Engineer: The nanobody covers a patch of a cupin from Actinomycetes that is mostly strand surface, with a few loops at the edges. These are the starting sequences, each numbered straight along its chain and not by an antibody scheme.

Target, cupin: MPSDVVRAGAPSTGIRALGAFAGVELGIWEMTEGAAVDTEADEVFMVLAGSARIDFIEPPLPSVELRAGSVVRLSEGMQTLWTVHETLRKVYVA

Starting nanobody: QVQLQESGGGSVQAGGSLTLSCAASGYTFSIPAIGWFRQAPGKENEGVAAIRVLSGSTTYADSVKGRFTISRDNAKDTVYLRMNSLKPEDTAIYYCASGGGHGLSPIFYDYWGQGTQVTVSS

Backbone model:
């Protein structure tokens, strides 16, 4: 369903949950080039490939530039803007 | 094919409660996340709440925190949205969705139910 959360391009996403253990889910997530806003879930991720920037709107925090090897902690309820420059693939725990 | 079926919509007075259900079937792999979204007349679709079905972790829109609770059954094929302290502003068609999302942005969800109407009268 289309929405006004898109800020640039026509990004799309994909996800594959790999399983749950120790009370958390492990999975792979991708987003293609473009920009969209989001309300985040509680999560830790590491970037496997691609590049992007996260701008933190609320609470206001310094922006994070993402590249392979970047590790980020997201807290439930953060308001963010994702700007993907090269299709981003991340492994996450949530 | 993945199928999502909402139920539990209806009319209620302000201050009342409703519980919506979303039954999911047709998955080849584990269900990643289910979200509830709503669209009021003349407004954009907005995320209300989401749950990661395997871990149970949840996300809520600020407008519903403290009033709405998302949960899952033990079989993890049905997700519930318990809506308390309902306001006229909560009037909308509520959709459940699943797929590539784990936050509240609808662009991240691939499969959508047909929707169930919730009407909250003054």
């Amino acid at each position: 369903m289309p929405s006004d959360v898109v800020r640039a391009g026509a990004p799309s996403t994909g996800i594959r949950a790999l399983g749950a253990f120790a009370g958390v889910e492990l999975g792979i997530w991708e987003m293609t080039e473009g920009a969209a806003v989001d309300t985040e879930a509680d999560e830790v991720f590491m970037v496997l490939a691609g590049s992007a920037r996260i701008d933190f709107i609320e609470p206001p925090l310094p922006s994070v530039e993402l590249r392979a090897g970047s590790v980020v902690r997201l807290s439930e309820g953060m308001q963010t803007l994702w700007t993907v420059h090269e299709t981003l693939r991340k492994v996450y725990v949530a | 094919q993945v199928q999502l079926q909402e139920s539990g919509g209806g009319s209620v007075q302000a201050g009342g409660s409703l519980t919506l259900s979303c039954a999911a079937s047709g998955y080849t792999f584990s269900i990643p996340a289910i979200g509830w979204f709503r669209q009021a007349p003349g407004k954009e679709n907005e995320g209300v709440a989401a749950i990661r079905v395997l871990s149970g972790s949840t996300t809520y829109a600020d407008s519903v925190k403290g009033r709405f609770t998302i949960s899952r059954d033990n079989a993890k094929d049905t997700v519930y949205l318990r809506m308390n302290s309902l306001k006229p502003e909560d009037t909308a068609i509520y959709y459940c969705a699943s797929g590539g999302g784990h936050g509240l942005s609808p662009i991240f969800y691939d499969y959508w139910g047909q929707g169930t109407q919730v009407t909250v009268s003054s």

What holds the two together at the outset?

Analyst: Mostly CDR2 and CDR3. In CDR2, Arg52 forms salt bridges with the target's Glu25 and Glu43, and Leu54 lies on Gly19 and Glu25. In CDR3, Leu104 bonds through its backbone to Asp38 and Thr39, Ile107 sits on Val5, Val6 and Pro11, and Phe108 covers Thr13, Trp29 and Asp38. From CDR1, Pro32 touches Ile15. The structures and outcomes we discuss are all computed by a structure prediction model, and no experiment has confirmed them.

Engineer: Start at the end of CDR3. Does D110T leave binding unchanged?

Analyst: No, predicted binding goes down. Asp110 only grazes the target's Thr13, and with threonine the model no longer settles on a reliable pose. So slight a contact doesn't explain the drop. The starting design remains the working design.

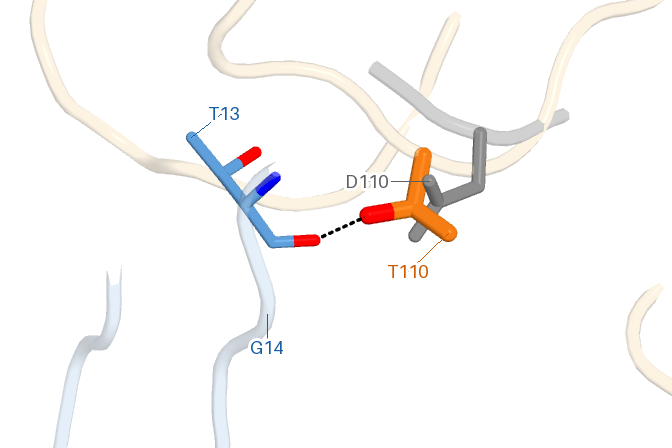
Close-up of D110T with the target's Thr13 and Gly14; the old side chain is gray, the new one orange and the target's residues blue. Here and below, any dashes link polar atoms that lie close in one sampled model; some don't hold up in repeat predictions, and the text doesn't count them.

Engineer: Does L104R + I107D + F108Y, all in CDR3, improve binding to the target?

Analyst: No, the model expects it to be far worse, and the working design stays. Ile107 had been resting on Val5, Val6 and Pro11, and aspartate puts a charge against that greasy group, a likely source of trouble. Three edits arrive together, though, so the blame can't be divided.

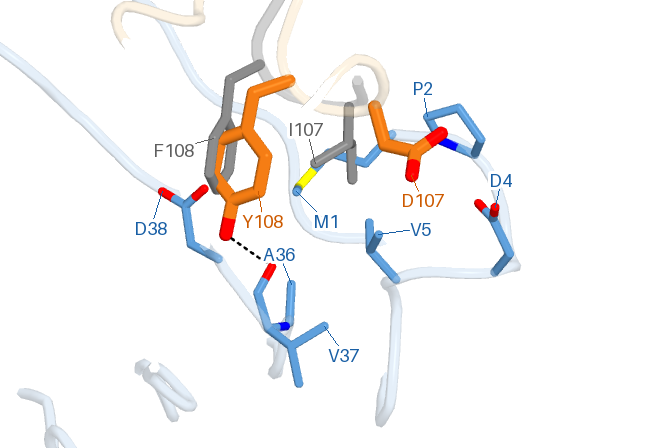
Close-up of I107D and F108Y with the target's Met1, Pro2, Asp4, Val5, Ala36, Val37 and Asp38.

Engineer: Now position 104 alone. Would L104Q be a step backward for this binder?

Analyst: Yes, a large one by prediction, so it isn't kept. Leu104 packs on Thr39 and makes backbone hydrogen bonds to Asp38 and Thr39. Glutamine has a backbone too, so the loss probably reflects the swap of an oily side chain for a polar one.

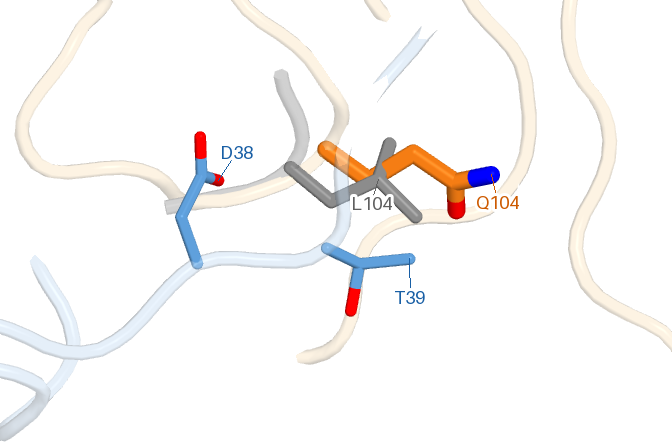
Close-up of L104Q with the target's Asp38 and Thr39.

Engineer: Rate P32R + G100F + G101F, one edit in CDR1 and two in CDR3: helps, hurts, or neutral?

Analyst: Hurts, and badly, in the model's view; the working design is unchanged. Pro32 sits on Ile15, while the two glycines lie close to it with little real contact. Large side chains at all three places may crowd the interface, but the variant can't show which one matters most.

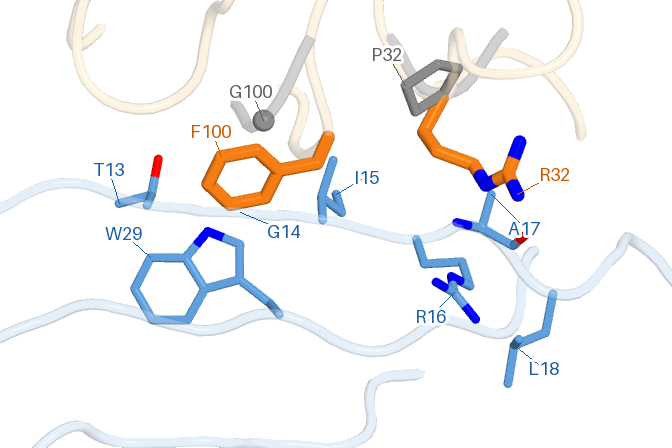
Close-up of P32R and G100F, laid onto the earlier design's pose, with the target's Thr13, Gly14, Ile15, Arg16, Ala17, Leu18 and Trp29.

Engineer: Is the interaction with the target likely to be reinforced by H102N, in CDR3?

Analyst: No, it is predicted to stay about as it was, and the edit is not carried forward. His102 rests on the target's Trp29, and so does Asn102. Both side chains are polar and of moderate size, which may be why the exchange costs so little.

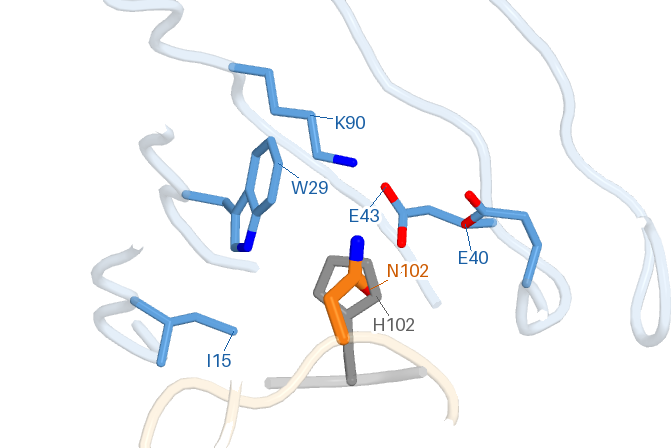
Close-up of H102N with the target's Ile15, Trp29, Glu40, Glu43 and Lys90.

Engineer: Is L54R, in CDR2, deleterious to binding of the target?

Analyst: Yes, binding is predicted to worsen, and leucine stays. Leu54 packs on Gly19 and Glu25. Arginine's charge could in principle attract Glu25, yet the pose is lost, perhaps because so long and charged a side chain suits this spot poorly.

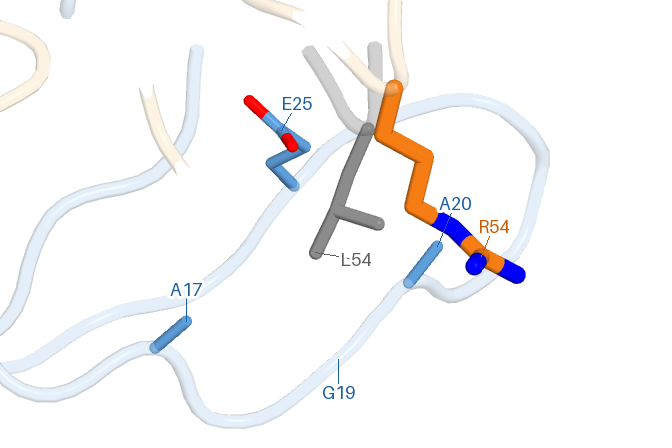
Close-up of L54R with the target's Ala17, Gly19, Ala20 and Glu25.

Engineer: Does T58K + T59S, also in CDR2, leave binding unchanged?

Analyst: No, predicted binding falls sharply, and both threonines stay. Thr59 packs on Ala41 and Glu76, with Thr58 just within reach of Glu76. Serine lacks threonine's methyl group and so offers less to pack, but that seems too small a change to account for the whole fall, and lysine's share is unknown.

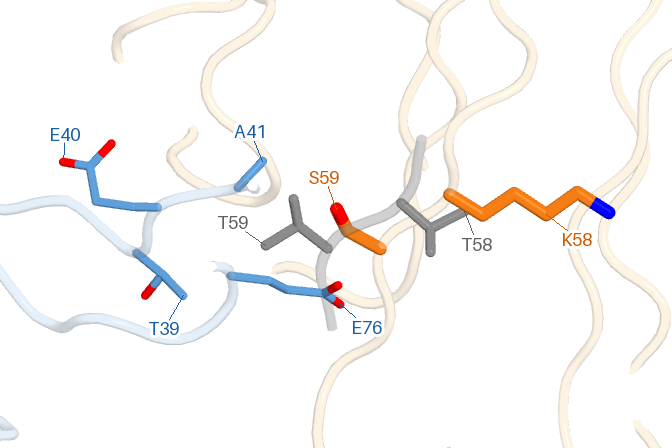
Close-up of T58K and T59S with the target's Thr39, Glu40, Ala41 and Glu76.

Engineer: Does P32L + P106D, in CDR1 and CDR3, improve binding to the target?

Analyst: No, it makes predicted binding much worse, so neither edit is kept. Pro32 touches Ile15, and Pro106 lies on Ser3 and Val5. Aspartate would set a charge beside Val5, a plausible cost, though P32L may contribute as well.

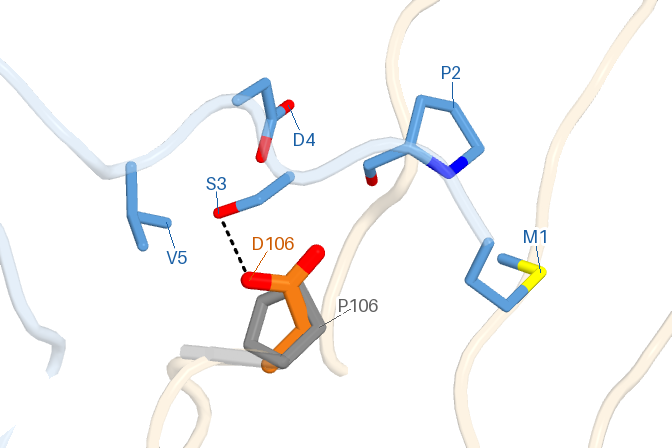
Close-up of P106D with the target's Met1, Pro2, Ser3, Asp4 and Val5.

Engineer: Would I107M be a step backward for this binder?

Analyst: Yes, predicted binding worsens, and isoleucine stays. Methionine is oily too, but the model can't place it with confidence on Val5, Val6 and Pro11. Its longer, floppier side chain may fit less well, so greasiness alone seems not to be enough here.

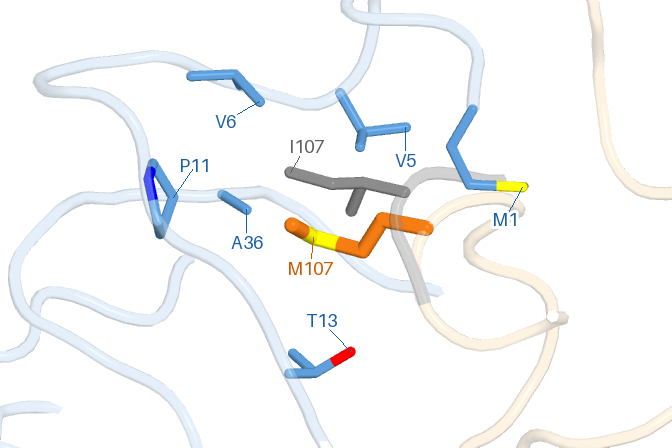
Close-up of I107M with the target's Met1, Val5, Val6, Pro11, Thr13 and Ala36.

Engineer: Rate L54T + G99Y + G103Q, one edit in CDR2 and two in CDR3: helps, hurts, or neutral?

Analyst: Hurts, by a wide margin in the prediction, and the working design stands. Threonine is smaller and more polar than the leucine that covered Gly19 and Glu25, so packing there may suffer. The two glycines made only passing contact, and their replacements could be equally to blame.

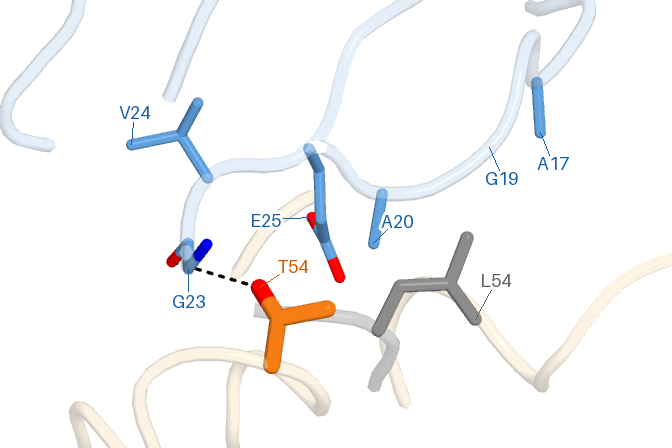
Close-up of L54T with the target's Ala17, Gly19, Ala20, Gly23, Val24 and Glu25.

Engineer: Is the interaction with the target likely to be reinforced by F29Y + S105N + I107V, one edit in CDR1 and two in CDR3?

Analyst: Yes, likely reinforced: the variant is predicted to be better, and all three edits join the working design. Phe29 had no lasting contact, whereas Tyr29 packs on Ala17, Leu18 and Gly19. Asn105 keeps the side-chain bond to Val37's backbone but loses the contacts with Asp38. Val107 stays on Pro11 and gains a backbone hydrogen bond to Thr13. The whole pose shifts, costing Arg52 its salt bridge with Glu43, so the gain can't be pinned on one edit.

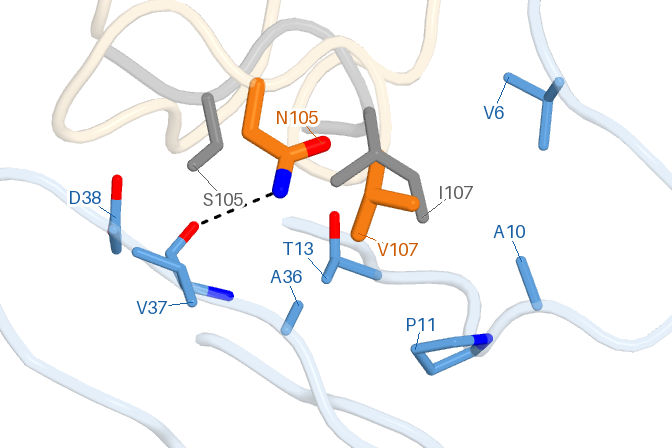
Close-up of S105N and I107V with the target's Val6, Ala10, Pro11, Thr13, Ala36, Val37 and Asp38.

Engineer: On that new working design, is R52P + N105L + F108H deleterious to binding of the target?

Analyst: Yes, strongly so by prediction, and none of it is kept. Arg52 holds a salt bridge with Glu25, and Asn105 a hydrogen bond to Val37's backbone. Neither proline nor leucine has a side chain able to replace those links, a likely part of the loss. F108H also alters the ring over Thr13, Trp29, Ala36 and Asp38.

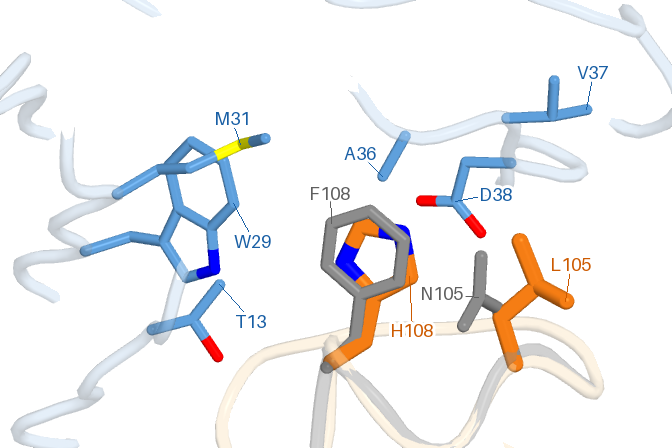
Close-up of N105L and F108H, laid onto the earlier design's pose, with the target's Thr13, Trp29, Met31, Ala36, Val37 and Asp38.

Engineer: Try D110T again, now on this background. Does it leave binding unchanged?

Analyst: No, predicted binding goes up, and by a lot, so Thr110 joins the working design. In the shifted pose Asp110 bonds to Thr13 and to Ile15's backbone. Thr110 bonds instead to Thr13's backbone and packs on Thr13 and Gly14, while Tyr27 and Pro32 gain contact with Ala17. An uncharged side chain may suit this neutral stretch better, but the contacts hardly explain so large a gain. The same edit looked harmful in the earlier pose, so its value depends on its surroundings.

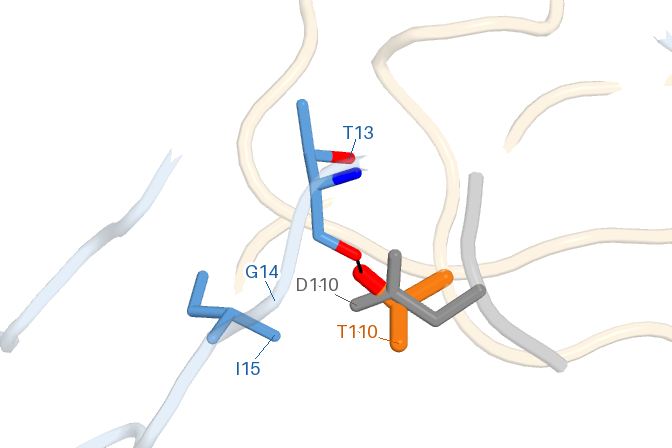
Close-up of D110T with the target's Thr13, Gly14 and Ile15.

Engineer: Does Y27F + P32I + R52F, spread over CDR1 and CDR2, improve binding to the target?

Analyst: No, it makes predicted binding far worse, and the working design holds. Tyr27 and Pro32 both lie on Ala17, and Arg52 pairs with Glu25. Phenylalanine can't form that salt bridge, which probably hurts, though the other two edits may share the damage.

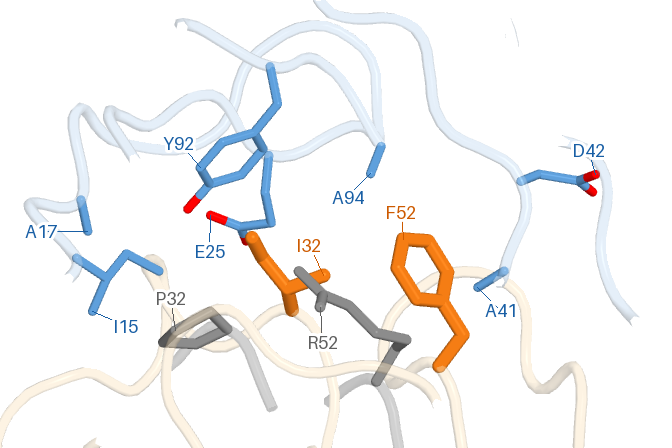
Close-up of P32I and R52F with the target's Ile15, Ala17, Glu25, Ala41, Asp42, Tyr92 and Ala94.

Engineer: Would Y111Q, at the end of CDR3, be a step backward for this binder?

Analyst: Yes, predicted binding worsens, and tyrosine stays. Tyr111 only brushes Ile15, and Gln111 loses even that. Elsewhere, Asn105 and Pro106 pick up contacts with Val5 and Met1, while Tyr27 leaves Ala17 and Val107 leaves Ala36. This mixed exchange doesn't clearly explain the result.

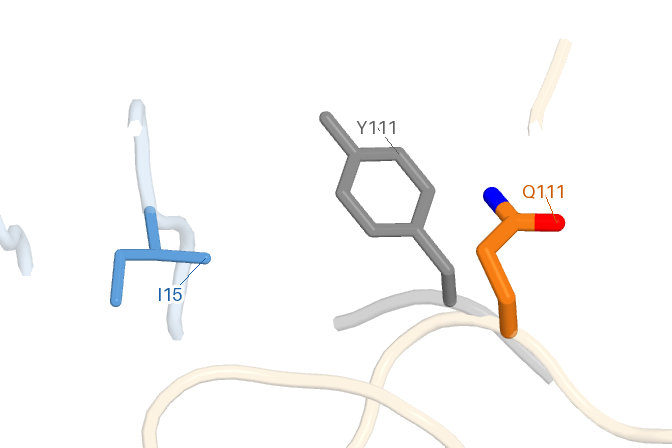
Close-up of Y111Q with the target's Ile15.

Engineer: Rate L54I + G100K, in CDR2 and CDR3: helps, hurts, or neutral?

Analyst: Helps, according to the prediction, and both edits are carried forward. Ile54 keeps Ala20 and Glu25 but gives up Val24. Gly100 made only light contact, whereas Lys100 packs on Trp29, Lys90 and Tyr92 and forms a salt bridge with Glu43. That opposite-charge pairing is a likely benefit, despite the nearby positive charge of Lys90. Still, the two edits weren't separated.

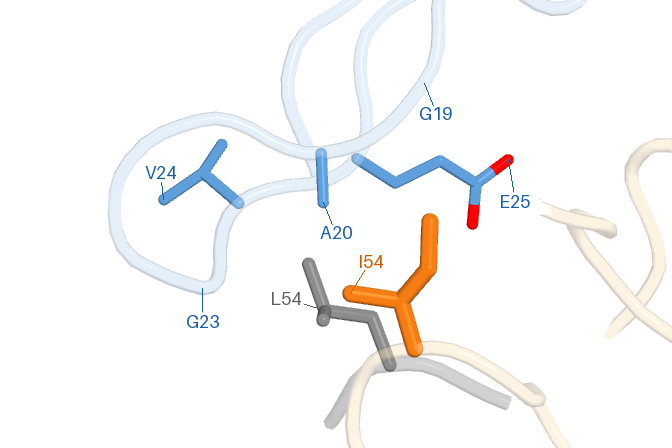
Close-up of L54I with the target's Gly19, Ala20, Gly23, Val24 and Glu25.

Engineer: Which design comes out on top?

Analyst: This last one, predicted to bind far better than the start. It carries F29Y, L54I, G100K, S105N, I107V and D110T.

Final nanobody: QVQLQESGGGSVQAGGSLTLSCAASGYTYSIPAIGWFRQAPGKENEGVAAIRVISGSTTYADSVKGRFTISRDNAKDTVYLRMNSLKPEDTAIYYCASGKGHGLNPVFYTYWGQGTQVTVSS

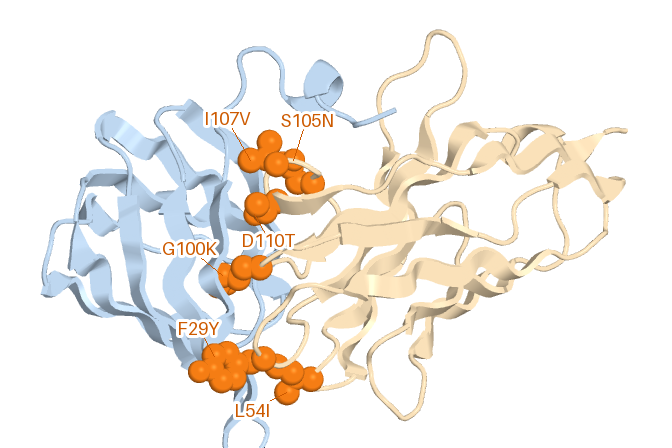
The whole final complex, with the target pale blue, the binder pale orange, and the side chains that differ from the start shown as orange spheres.

Engineer: So what does this target want from a binder?

Analyst: The predictions favor four things.

First, snug, uncharged packing along the strands. Tyr27, Tyr29 and Pro32 cover the stretch from Ile15 to Gly19, and every variant that replaced Pro32 failed, though always alongside other edits. Position 54 favors a compact, branched oily side chain: arginine alone hurt, and threonine failed in company.

Second, positive charge near the target's acidic residues, but only in the right place. Lys100 reaches Glu43, and Arg52, which paired with Glu25 in earlier poses, was never replaced successfully. Arginine at 54 shows that being near a glutamate is not enough.

Third, a well-fitted CDR3. Phe108 covers Trp29, Ala36, Val37 and Asp38, and both variants that changed it failed, each with other edits. Position 107 accepts valine in the final design, while methionine alone hurt and aspartate failed in company. Leucine is worth keeping at 104, where glutamine alone was very costly. Asn105 bonds to Val37's backbone, and Thr110 suits Thr13 and Gly14 in the shifted pose.

Fourth, caution with polar or charged replacements at oily contacts, and with several edits made at once. An edit that fails in one pose may also deserve another try after the pose moves, as D110T shows.